Mutating a minibinder against a DUF1572 domain-containing protein

The target was a DUF1572 domain-containing protein.

Target sequence: MVSERSNSDLFLSRTSEYLGHTYPERLTTALAVLPEGELWWQPHPGALSVGTILLHLEGNVRQWILSGVGGEPDARERAREFANKHRGEESGERAELLERLRTTIRAATELLASLREDSLQADLGIQGFEVTGLEAIYHVVEHFSWHVGQAVWIAKARAGIDHGIAFYDEDRVNRDRNG

Starting binder sequence: SPYLKLLLAMSRKISDNLYKAKRIVKAQGGDDKEDNAFLKKGQKLLDSFITNLLLFAEKDQAGDYEAAAKLFAKAIADYEQFMAAFDKFEAKNN

A model of the two together, with the target as the first chain:
């Protein structure tokens, strides 16, 4: 009989589901709904566009998972992720950025599939912080979720009331209320 | 757009089934060459579908309905190819 799944296995499995499945699906929906030409739209100069969010997510995953946990050289040029101020979108550009991000995510989830408990407990130095492997991975999940929410919010705001975005079956998630 | 809503539903189905297949292959040890070939093919088809979906949305909004129709057809072809390969994968692994 195979032993019960460890907390490390459950954590890594759930992380791979979020990064490799849930979050990319939500970003695809947001990008499909976001009006043409608005990849780099900013609500104001101090805020992020959806395009910047995609670049920033890719850089974060690469630095924290592939480099920090995985040992690849850290070649992140973080400042360049924010260099695309409110500007026109090129044809096919959003599809290209999402494909880049999805490719980086696949590399990350492949790495996560190879990890065990000792990898999660290992001490790492990332962006000048001392963290465990578990903390680095948890940071990536938290950071990704937050920015997916921003991208979805922007897409809804720009597409308007008939945006068509639905991630939950409302009848199912509202079931079993005491009422 | 009803066409965009359809493509988004299809995207979710491809993605859900590919994820299910990845879990099955992992649970079986990940050494089967035919299963791994399916995962690779399925991933390429999902990537192509998503690209064609996003390009469809772009062309449709721009009013380039001839290009949009071609991209819609490409997305449908990606979906059909994926589902056929997935059905074969399921038949083998059930």
């Amino acid at each position: 009989m195979v032993s019960e799944r460890s907390n490390s296995d459950l954590f890594l499995s759930r992380t791979s589901e979020y990064l490799g499945h849930t979050y990319p699906e939500r970003l695809t929906t947001a990008l499909a709904v976001l009006p043409e030409g608005e990849l780099w739209w900013q609500p104001h100069p101090g805020a992020l566009s959806v395009g910047t969010i995609l670049l920033h997510l890719e850089g974060n995953v690469r630095q924290w998972i592939l480099s920090g946990v995985g040992g690849e050289p850290d070649a992140r040029e973080r400042a360049r992720e924010f260099a695309n101020k409110h500007r026109g979108e090129e044809s096919g550009e959003r599809a290209e950025l999402l494909e880049r991000l999805r490719t980086t995510i696949r590399a990350a989830t492949e790495l996560l599939a190879s990890l065990r408990e000792d990898s999660l407990q290992a001490d790492l130095g990332i962006q000048g912080f001392e963290v465990t492997g578990l903390e680095a991975i948890y940071h990536v999940v938290e950071h990704f979720s937050w920015h997916v929410g921003q991208a979805v919010w922007i897409a809804k705001a720009r597409a308007g009331i008939d945006h068509g975005i639905a991630f939950y079956d409302e009848d199912r998630v509202n079931r079993d209320r005491n009422g | 757009s009803p066409y965009l809503k359809l493509l988004l539903a299809m995207s979710r189905k491809i993605s859900d089934n590919l994820y299910k297949a990845k879990r099955i292959v992992k649970a079986q040890g990940g050494d089967d060459k035919e299963d791994n070939a399916f995962l690779k093919k399925g991933q390429k088809l999902l990537d192509s579908f998503i690209t064609n979906l996003l390009l469809f949305a772009e062309k449709d909004q721009a009013g380039d309905y001839e290009a949009a129709a071609k991209l819609f057809a490409k997305a449908i072809a990606d979906y059909e190819q994926f589902m056929a390969a997935f059905d074969k994968f399921e038949a083998k692994n059930n």

All structures and changes in binding described here were computed, not measured.

Step 1. S11A+E58D changed both of the binder's interface helices. Ser11, in helix 1, only grazed target Thr28, while Glu58, in helix 2, hydrogen-bonded to Ser91 and the Gly92 backbone in a target loop. Predicted affinity was lower. Ala11 made no steady contact, and Asp58 traded the loop bonds for a salt bridge with target Arg94, lying against Glu36 and near Glu89. The shorter acid probably could not reach its former partners.

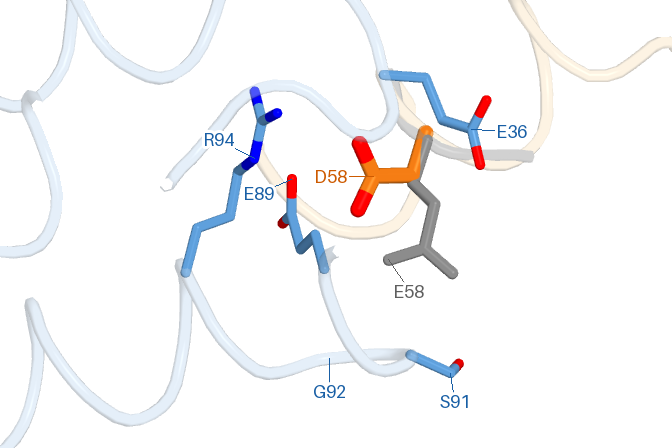
E58D among target Glu36, Glu89, Ser91, Gly92 and Arg94, with the old side chain gray, the new one orange and target residues blue. Only one of the repeated predictions is pictured each time, with dashes for its possible hydrogen bonds; the text follows the consensus of the predictions, so the two can differ.

Step 2. D47H+K59E fell within helix 2, where Asp47 formed salt bridges with target Arg102 and Arg106, despite nearby Glu99, and Lys59 brushed target Ser91. The result was a large predicted loss. His47 hydrogen-bonded to Arg102 but could not replace the charge pairing, the likeliest cause. Glu59 had no steady partner.

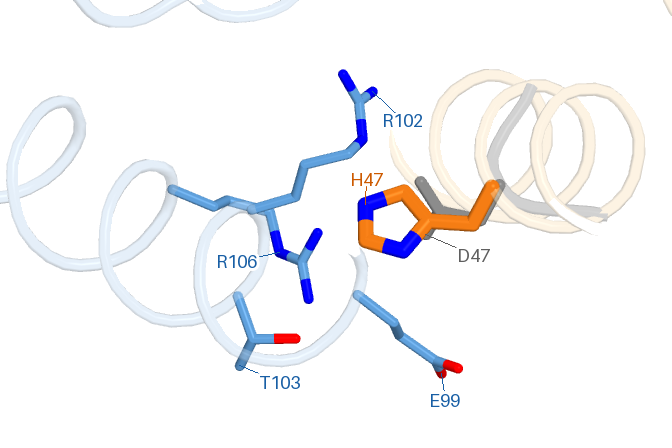
D47H beside target Glu99, Arg102 and Arg106.

Step 3. D47P+L54Y replaced the same aspartate along with Leu54, which rested on target Leu31, Ala32 and Ala95. The variant ranked far lower. Pro47 touched only target Glu99, and proline also tends to distort a helix. Tyr54 reached further, to target Arg94, Leu98 and the Thr28 backbone, but binder Leu4 and Gln61 lost contacts, so its bulk may have shifted the fit.

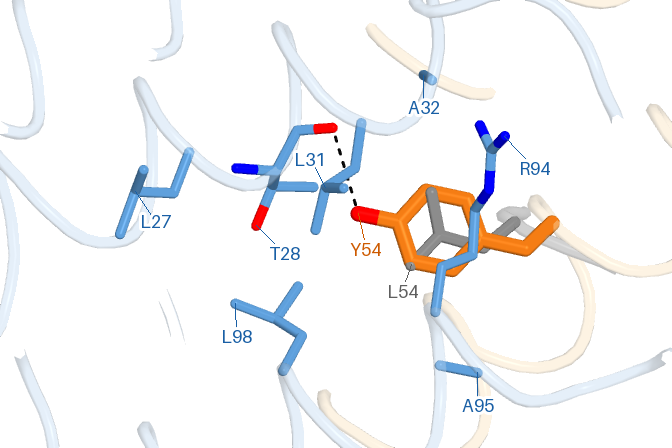
L54Y among target Thr28, Leu31, Ala32, Arg94, Ala95 and Leu98.

Step 4. L4R+E58R put arginines in place of Leu4, which lay on target Ala32, and the loop-binding Glu58. Predicted affinity fell. Arg4 moved to target Val33 and the His163 backbone. Arg58 paired with target Glu36 and Glu89, but sat near Arg94 and lacked the bonds to Ser91 and Gly92. The new salt bridges apparently did not make up for what was given up.

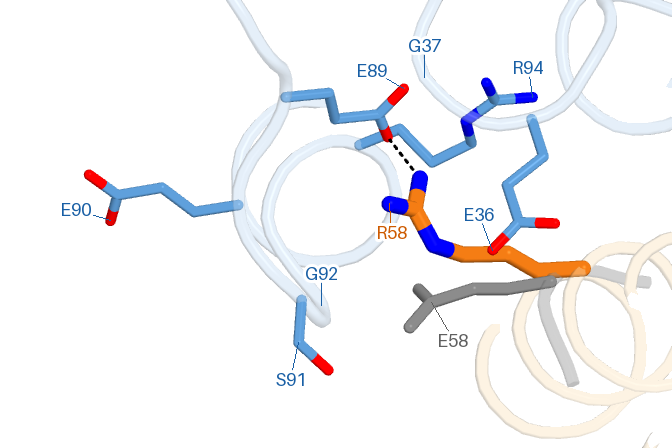
E58R with target Glu36, Glu89, Ser91, Gly92 and Arg94.

Step 5. Q43W+L46I altered Gln43, which leaned on target Arg106, and Leu46, at the fringe of target Arg102, both in helix 2. The ranking hardly moved. Trp43 also lay against Arg106 and Ile46 stayed marginal, suggesting that hydrophobic swaps offered these arginines little.

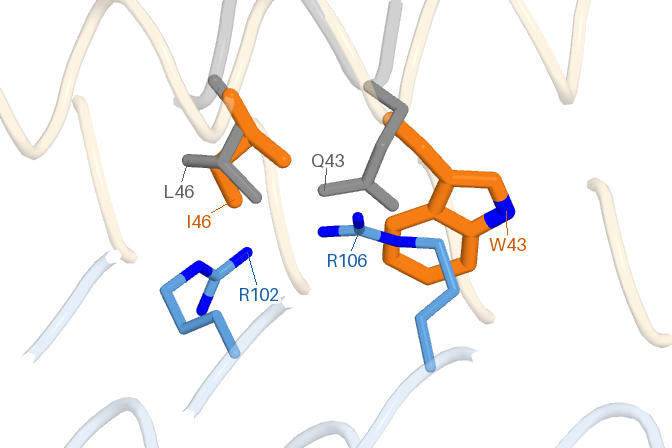
Q43W and L46I facing target Arg102 and Arg106.

Step 6. R12N+K22A removed positive charges from helix 1. Arg12 had skimmed target Glu25, Ala166 and Phe167, and Lys22 had no lasting contact. Predicted affinity was essentially unchanged. Asn12 hydrogen-bonded to Glu25, perhaps only offsetting the lost attraction to that acid, and Ala22 remained uninvolved.

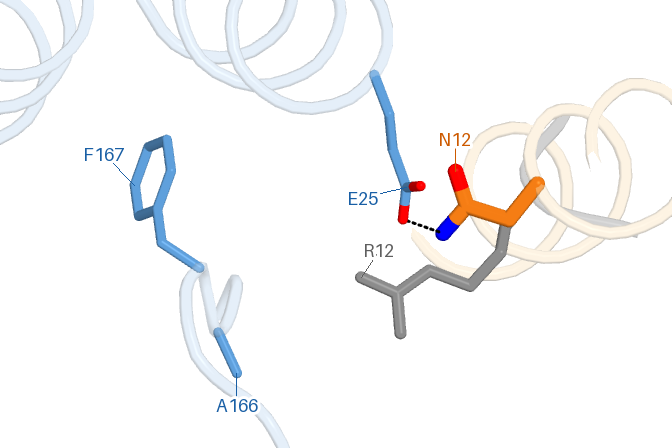
R12N near target Glu25, Ala166 and Phe167.

Step 7. Y19Q+D47E took away the Tyr19 ring from target Glu17 and His21 and lengthened the acid that faced target Arg102 and Arg106. This ranked far below the parent sequence. The complex could not be modelled reliably, so the new contacts were unknown. Either the lost aromatic packing or a poorly placed carboxylate could have been responsible.

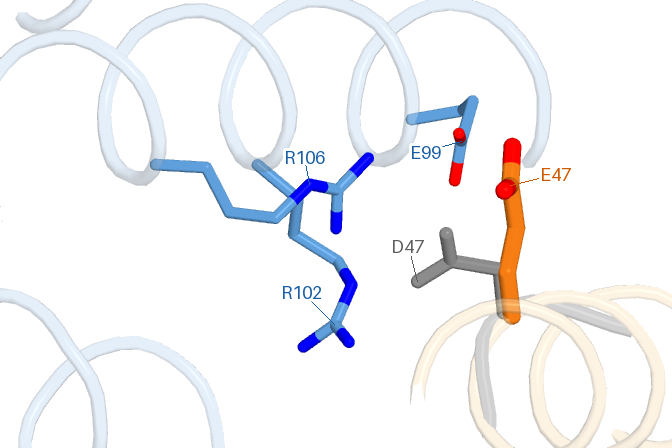
D47E, laid onto the parent sequence's pose, with target Glu99, Arg102 and Arg106.

Step 8. L8F+I50A enlarged Leu8, which sat on target Thr29 and Ala32, and trimmed Ile50, which lay against target Thr28 and Arg102. A predicted loss followed. Phe8 kept the leucine's partners and added target Val33, whereas Ala50 scarcely reached the surface. The gap left by isoleucine was a plausible cause, though the mutations were not tested apart.

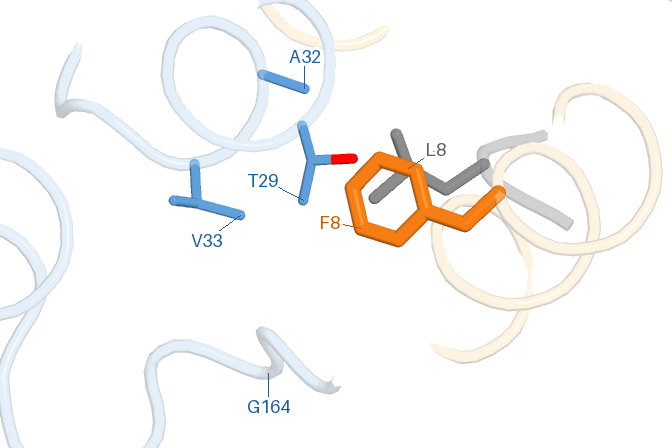
L8F against target Thr29, Ala32 and Val33.

Step 9. K59N+Q61H changed the peripheral Lys59 and nearby Gln61, which lay on target Pro35 and Glu36 and hydrogen-bonded to the latter's backbone. The variant ranked level with the parent sequence. Asn59 made no steady contact, and His61 kept only the packing on Glu36, so the glutamine's other interactions seemed dispensable.

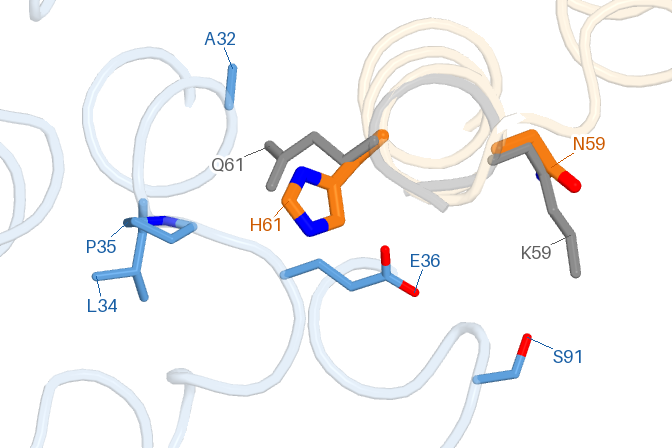
Q61H and K59N near target Pro35, Glu36 and Ser91.

Step 10. D16S+K33E replaced Asp16, hydrogen-bonded to target His21, and Lys33, which had no regular partner. There was no appreciable change in predicted affinity. Ser16 barely reached His21, binder Tyr19 slipped off it too, and Glu33 stayed clear of the target. These contacts with the histidine probably contributed little.

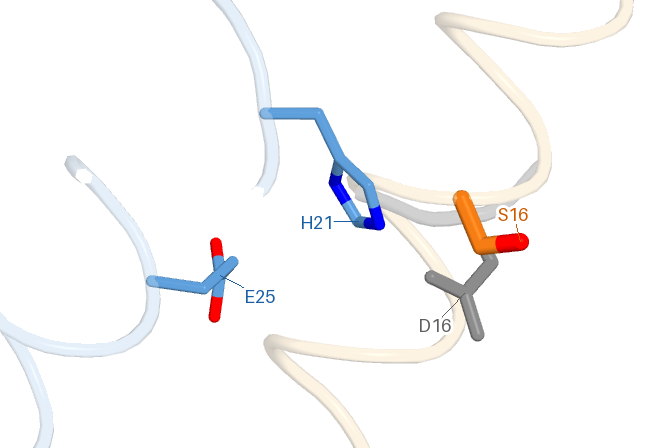
D16S beside target His21 and Glu25.

Step 11. D47F+A62V substituted hydrophobic residues for the salt-bridging Asp47 and for Ala62, whose backbone hydrogen-bonded to target Glu36. Predicted affinity dropped sharply. Phe47 lay on target Arg102 and bonded to it through its backbone, while Val62 merely packed against Glu36. Every replacement of Asp47 had now accompanied a large loss, suggesting that both its charge and its short reach mattered, although none was tested alone.

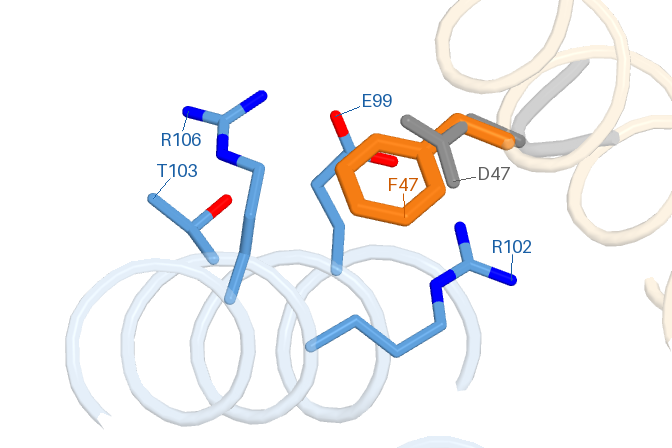
D47F with target Glu99, Arg102 and Arg106.

Step 12. L8I+E58D reshaped the leucine on target Thr29 and Ala32 and again shortened the glutamate bonded to target Ser91 and Gly92. The pair ranked lower. Ile8 held only Ala32, and Asp58 once more left the loop bonds for target Arg94, close to Glu89. The repeat of step 1 pointed to glutamate's length as important.

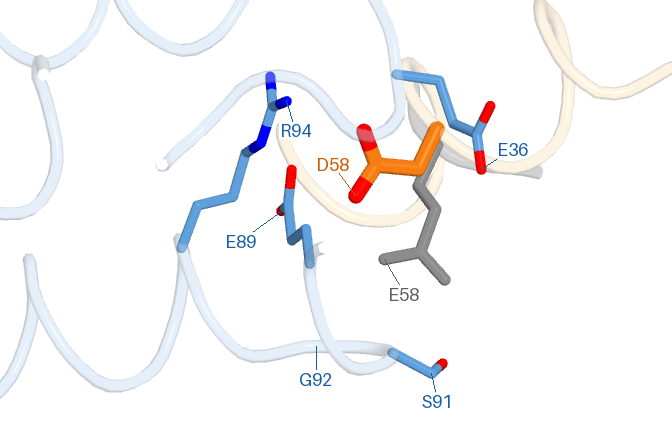
E58D amid target Glu36, Glu89, Ser91, Gly92 and Arg94.

Step 13. L46H+A62K changed Leu46, barely in reach of target Arg102, and Ala62, with its backbone bond to target Glu36. This gave a predicted gain, and the variant became the parent sequence. His46 hydrogen-bonded to Arg102 and Lys62 formed a salt bridge with Glu36, although binder Leu8 lost touch with target Ala32. Giving these charged target residues polar partners probably helped, but the share of each mutation was unresolved.

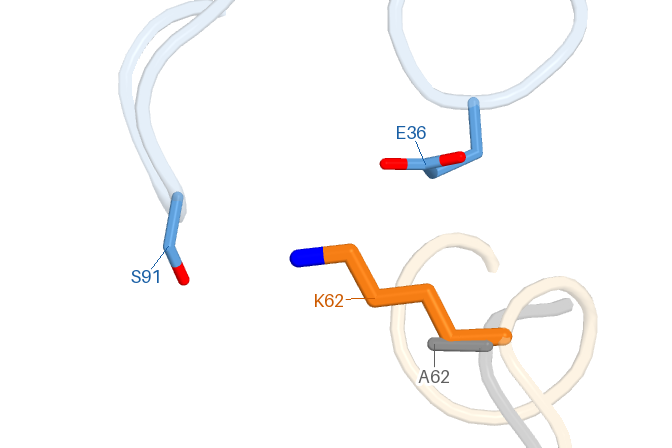
A62K near target Glu36 and Ser91.

Step 14. Y19H+Q61E altered the ring on target Glu17 and His21 and the glutamine on target Pro35 and Glu36. Predicted affinity was lower than for the new parent sequence. Both replacements kept those contacts, which left the result largely unexplained. The smaller ring or an acid beside Glu36 may have been costly, as may the loss of a hydrogen bond that binder Ser11 made to target Glu25 in the parent sequence.

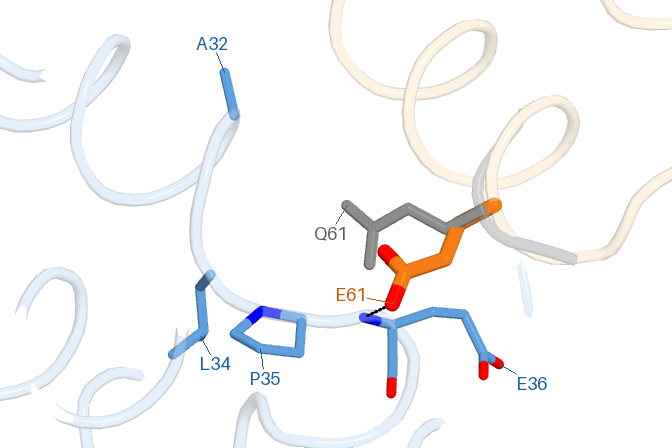
Q61E against target Pro35 and Glu36.

Step 15. S11M+Q61H replaced that serine, bonded to target Glu25, and Gln61 on the target's Pro35 and Glu36. The ranking stayed about the same. Met11 packed against target Glu25 and Thr28, perhaps compensating for the missing bond, and binder Ser15 lost its bond to target His21. His61 again touched only Glu36 and again appeared tolerated.

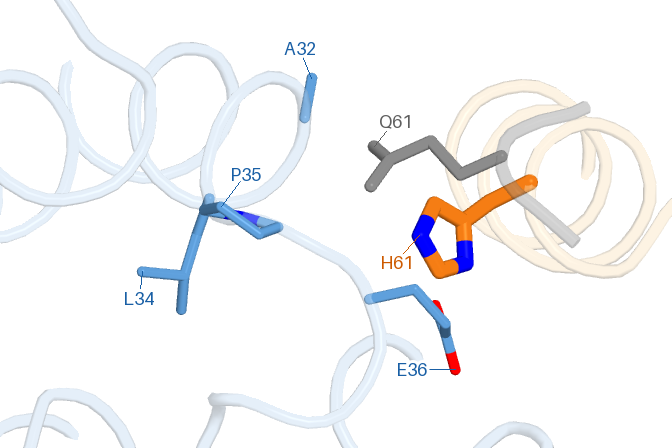
Q61H alongside target Pro35 and Glu36.

Step 16. S11N+Q43E exchanged Ser11, the hydrogen-bond partner of target Glu25, and Gln43, which rested on target Arg106. Predicted affinity rose, and both mutations were carried into the parent sequence. Asn11 preserved the bond, Glu43 added a salt bridge to Arg106, and binder Leu8 and Leu54 picked up packing on target Ala32 and Arg94, respectively. The charge pair was the most evident explanation, since tryptophan at 43 had brought no apparent benefit, though Asn11 may have contributed.

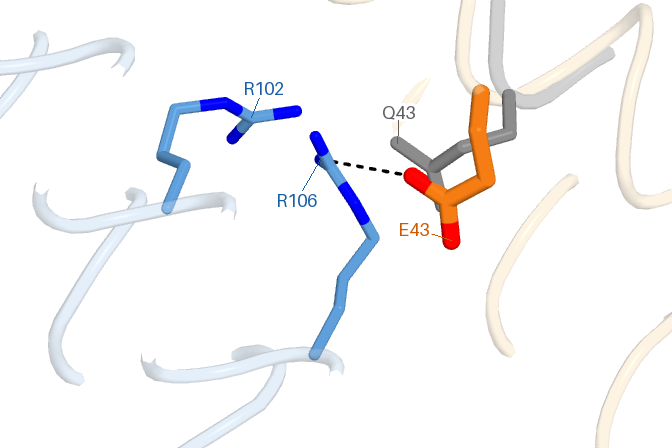
Q43E facing target Arg102 and Arg106.

Step 17. E43M+K62E changed the residues salt-bridged to target Arg106 and Glu36, making the first neutral and reversing the charge of the second. The outcome was a predicted loss. Met43 and Glu62 scarcely touched their partners, and binder Ser15 lost its bond to target Glu25. This supported the value of complementary charges along helix 2, without showing which site mattered more.

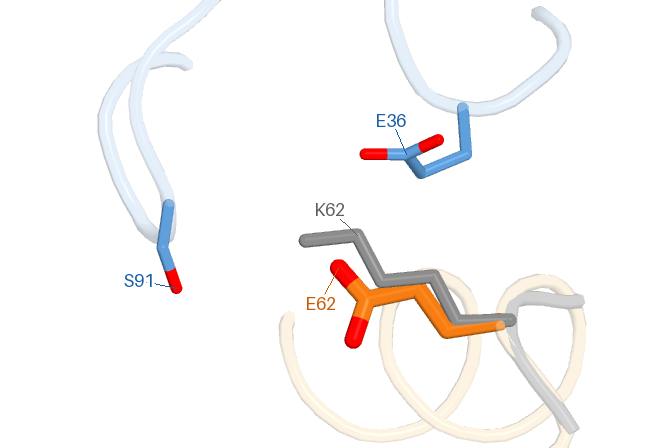
K62E near target Glu36 and Ser91.

Step 18. S15M+K22M placed methionines in helix 1, where Ser15 hydrogen-bonded to the target at the His21 and Glu25 site and Lys22 made no steady contact. Predicted affinity was much lower. Met15 packed on those residues without bonding to them, Met22 stayed unengaged, and binder Leu8 and Leu53 came off target Ala32. As position 22 had tolerated alanine, the likelier cause was a bulky side chain at 15 pushing the binder out of place.

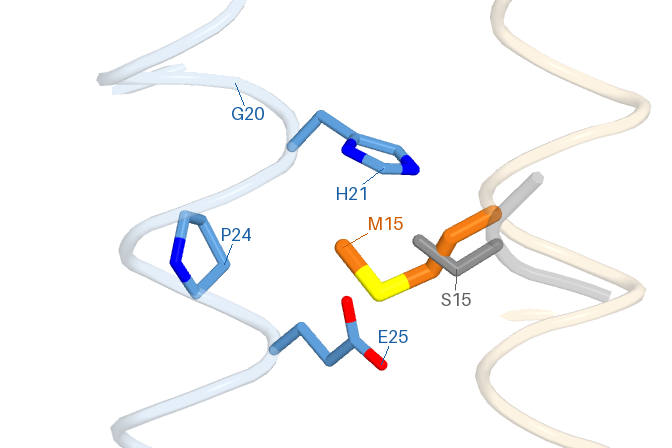
S15M against target His21 and Glu25.

The best design was the one from step 16, carrying S11N+Q43E+L46H+A62K. It ranked far higher than the starting binder, and its interface was modelled with confidence.

Final binder sequence: SPYLKLLLAMNRKISDNLYKAKRIVKAQGGDDKEDNAFLKKGEKLHDSFITNLLLFAEKDQKGDYEAAAKLFAKAIADYEQFMAAFDKFEAKNN

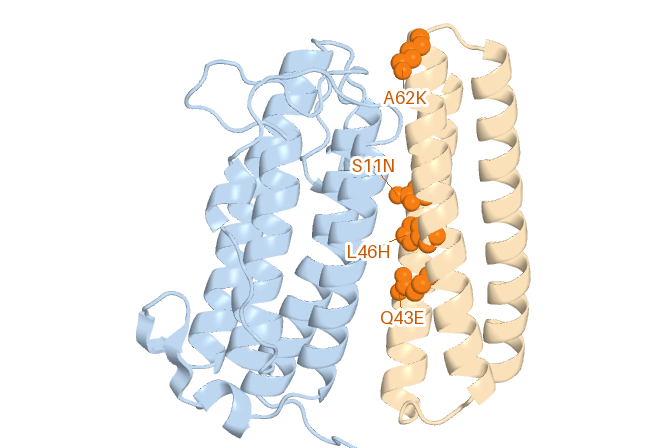
The final complex, with the target pale blue, the binder pale orange and the side chains that differ from the start shown as orange spheres.

For this target, the predictions favored a hydrophobic center flanked by well-matched polar groups, though paired mutations left individual contributions uncertain. Binder Leu4, Leu8, Ile50, Leu53 and Leu54 covered the target surface from Thr28 to Ala32, with Leu54 extending to Ala95. Medium-sized aliphatic residues suited this patch. Target Arg102 and Arg106 were best met by aspartate at binder position 47, glutamate at 43 and a hydrogen-bonding histidine at 46. Further along helix 2, the preferred residues were a glutamate at 58, long enough to reach target Ser91 and Gly92, and a lysine at 62 opposite target Glu36. On helix 1, small polar residues at 11 and 15 suited target Glu25 and His21, with tyrosine at 19 lying over Glu17 and His21.

The predictions argued most strongly against replacing binder Asp47, even with glutamate, and against bulk at 15. They also disfavored variants that changed Glu58 or Tyr19, shrank Ile50, enlarged Leu54, or put arginine at 4 or an acid at 61 or 62. Binder positions 12, 16 and 33 tolerated the substitutions tried, as did 61 with histidine.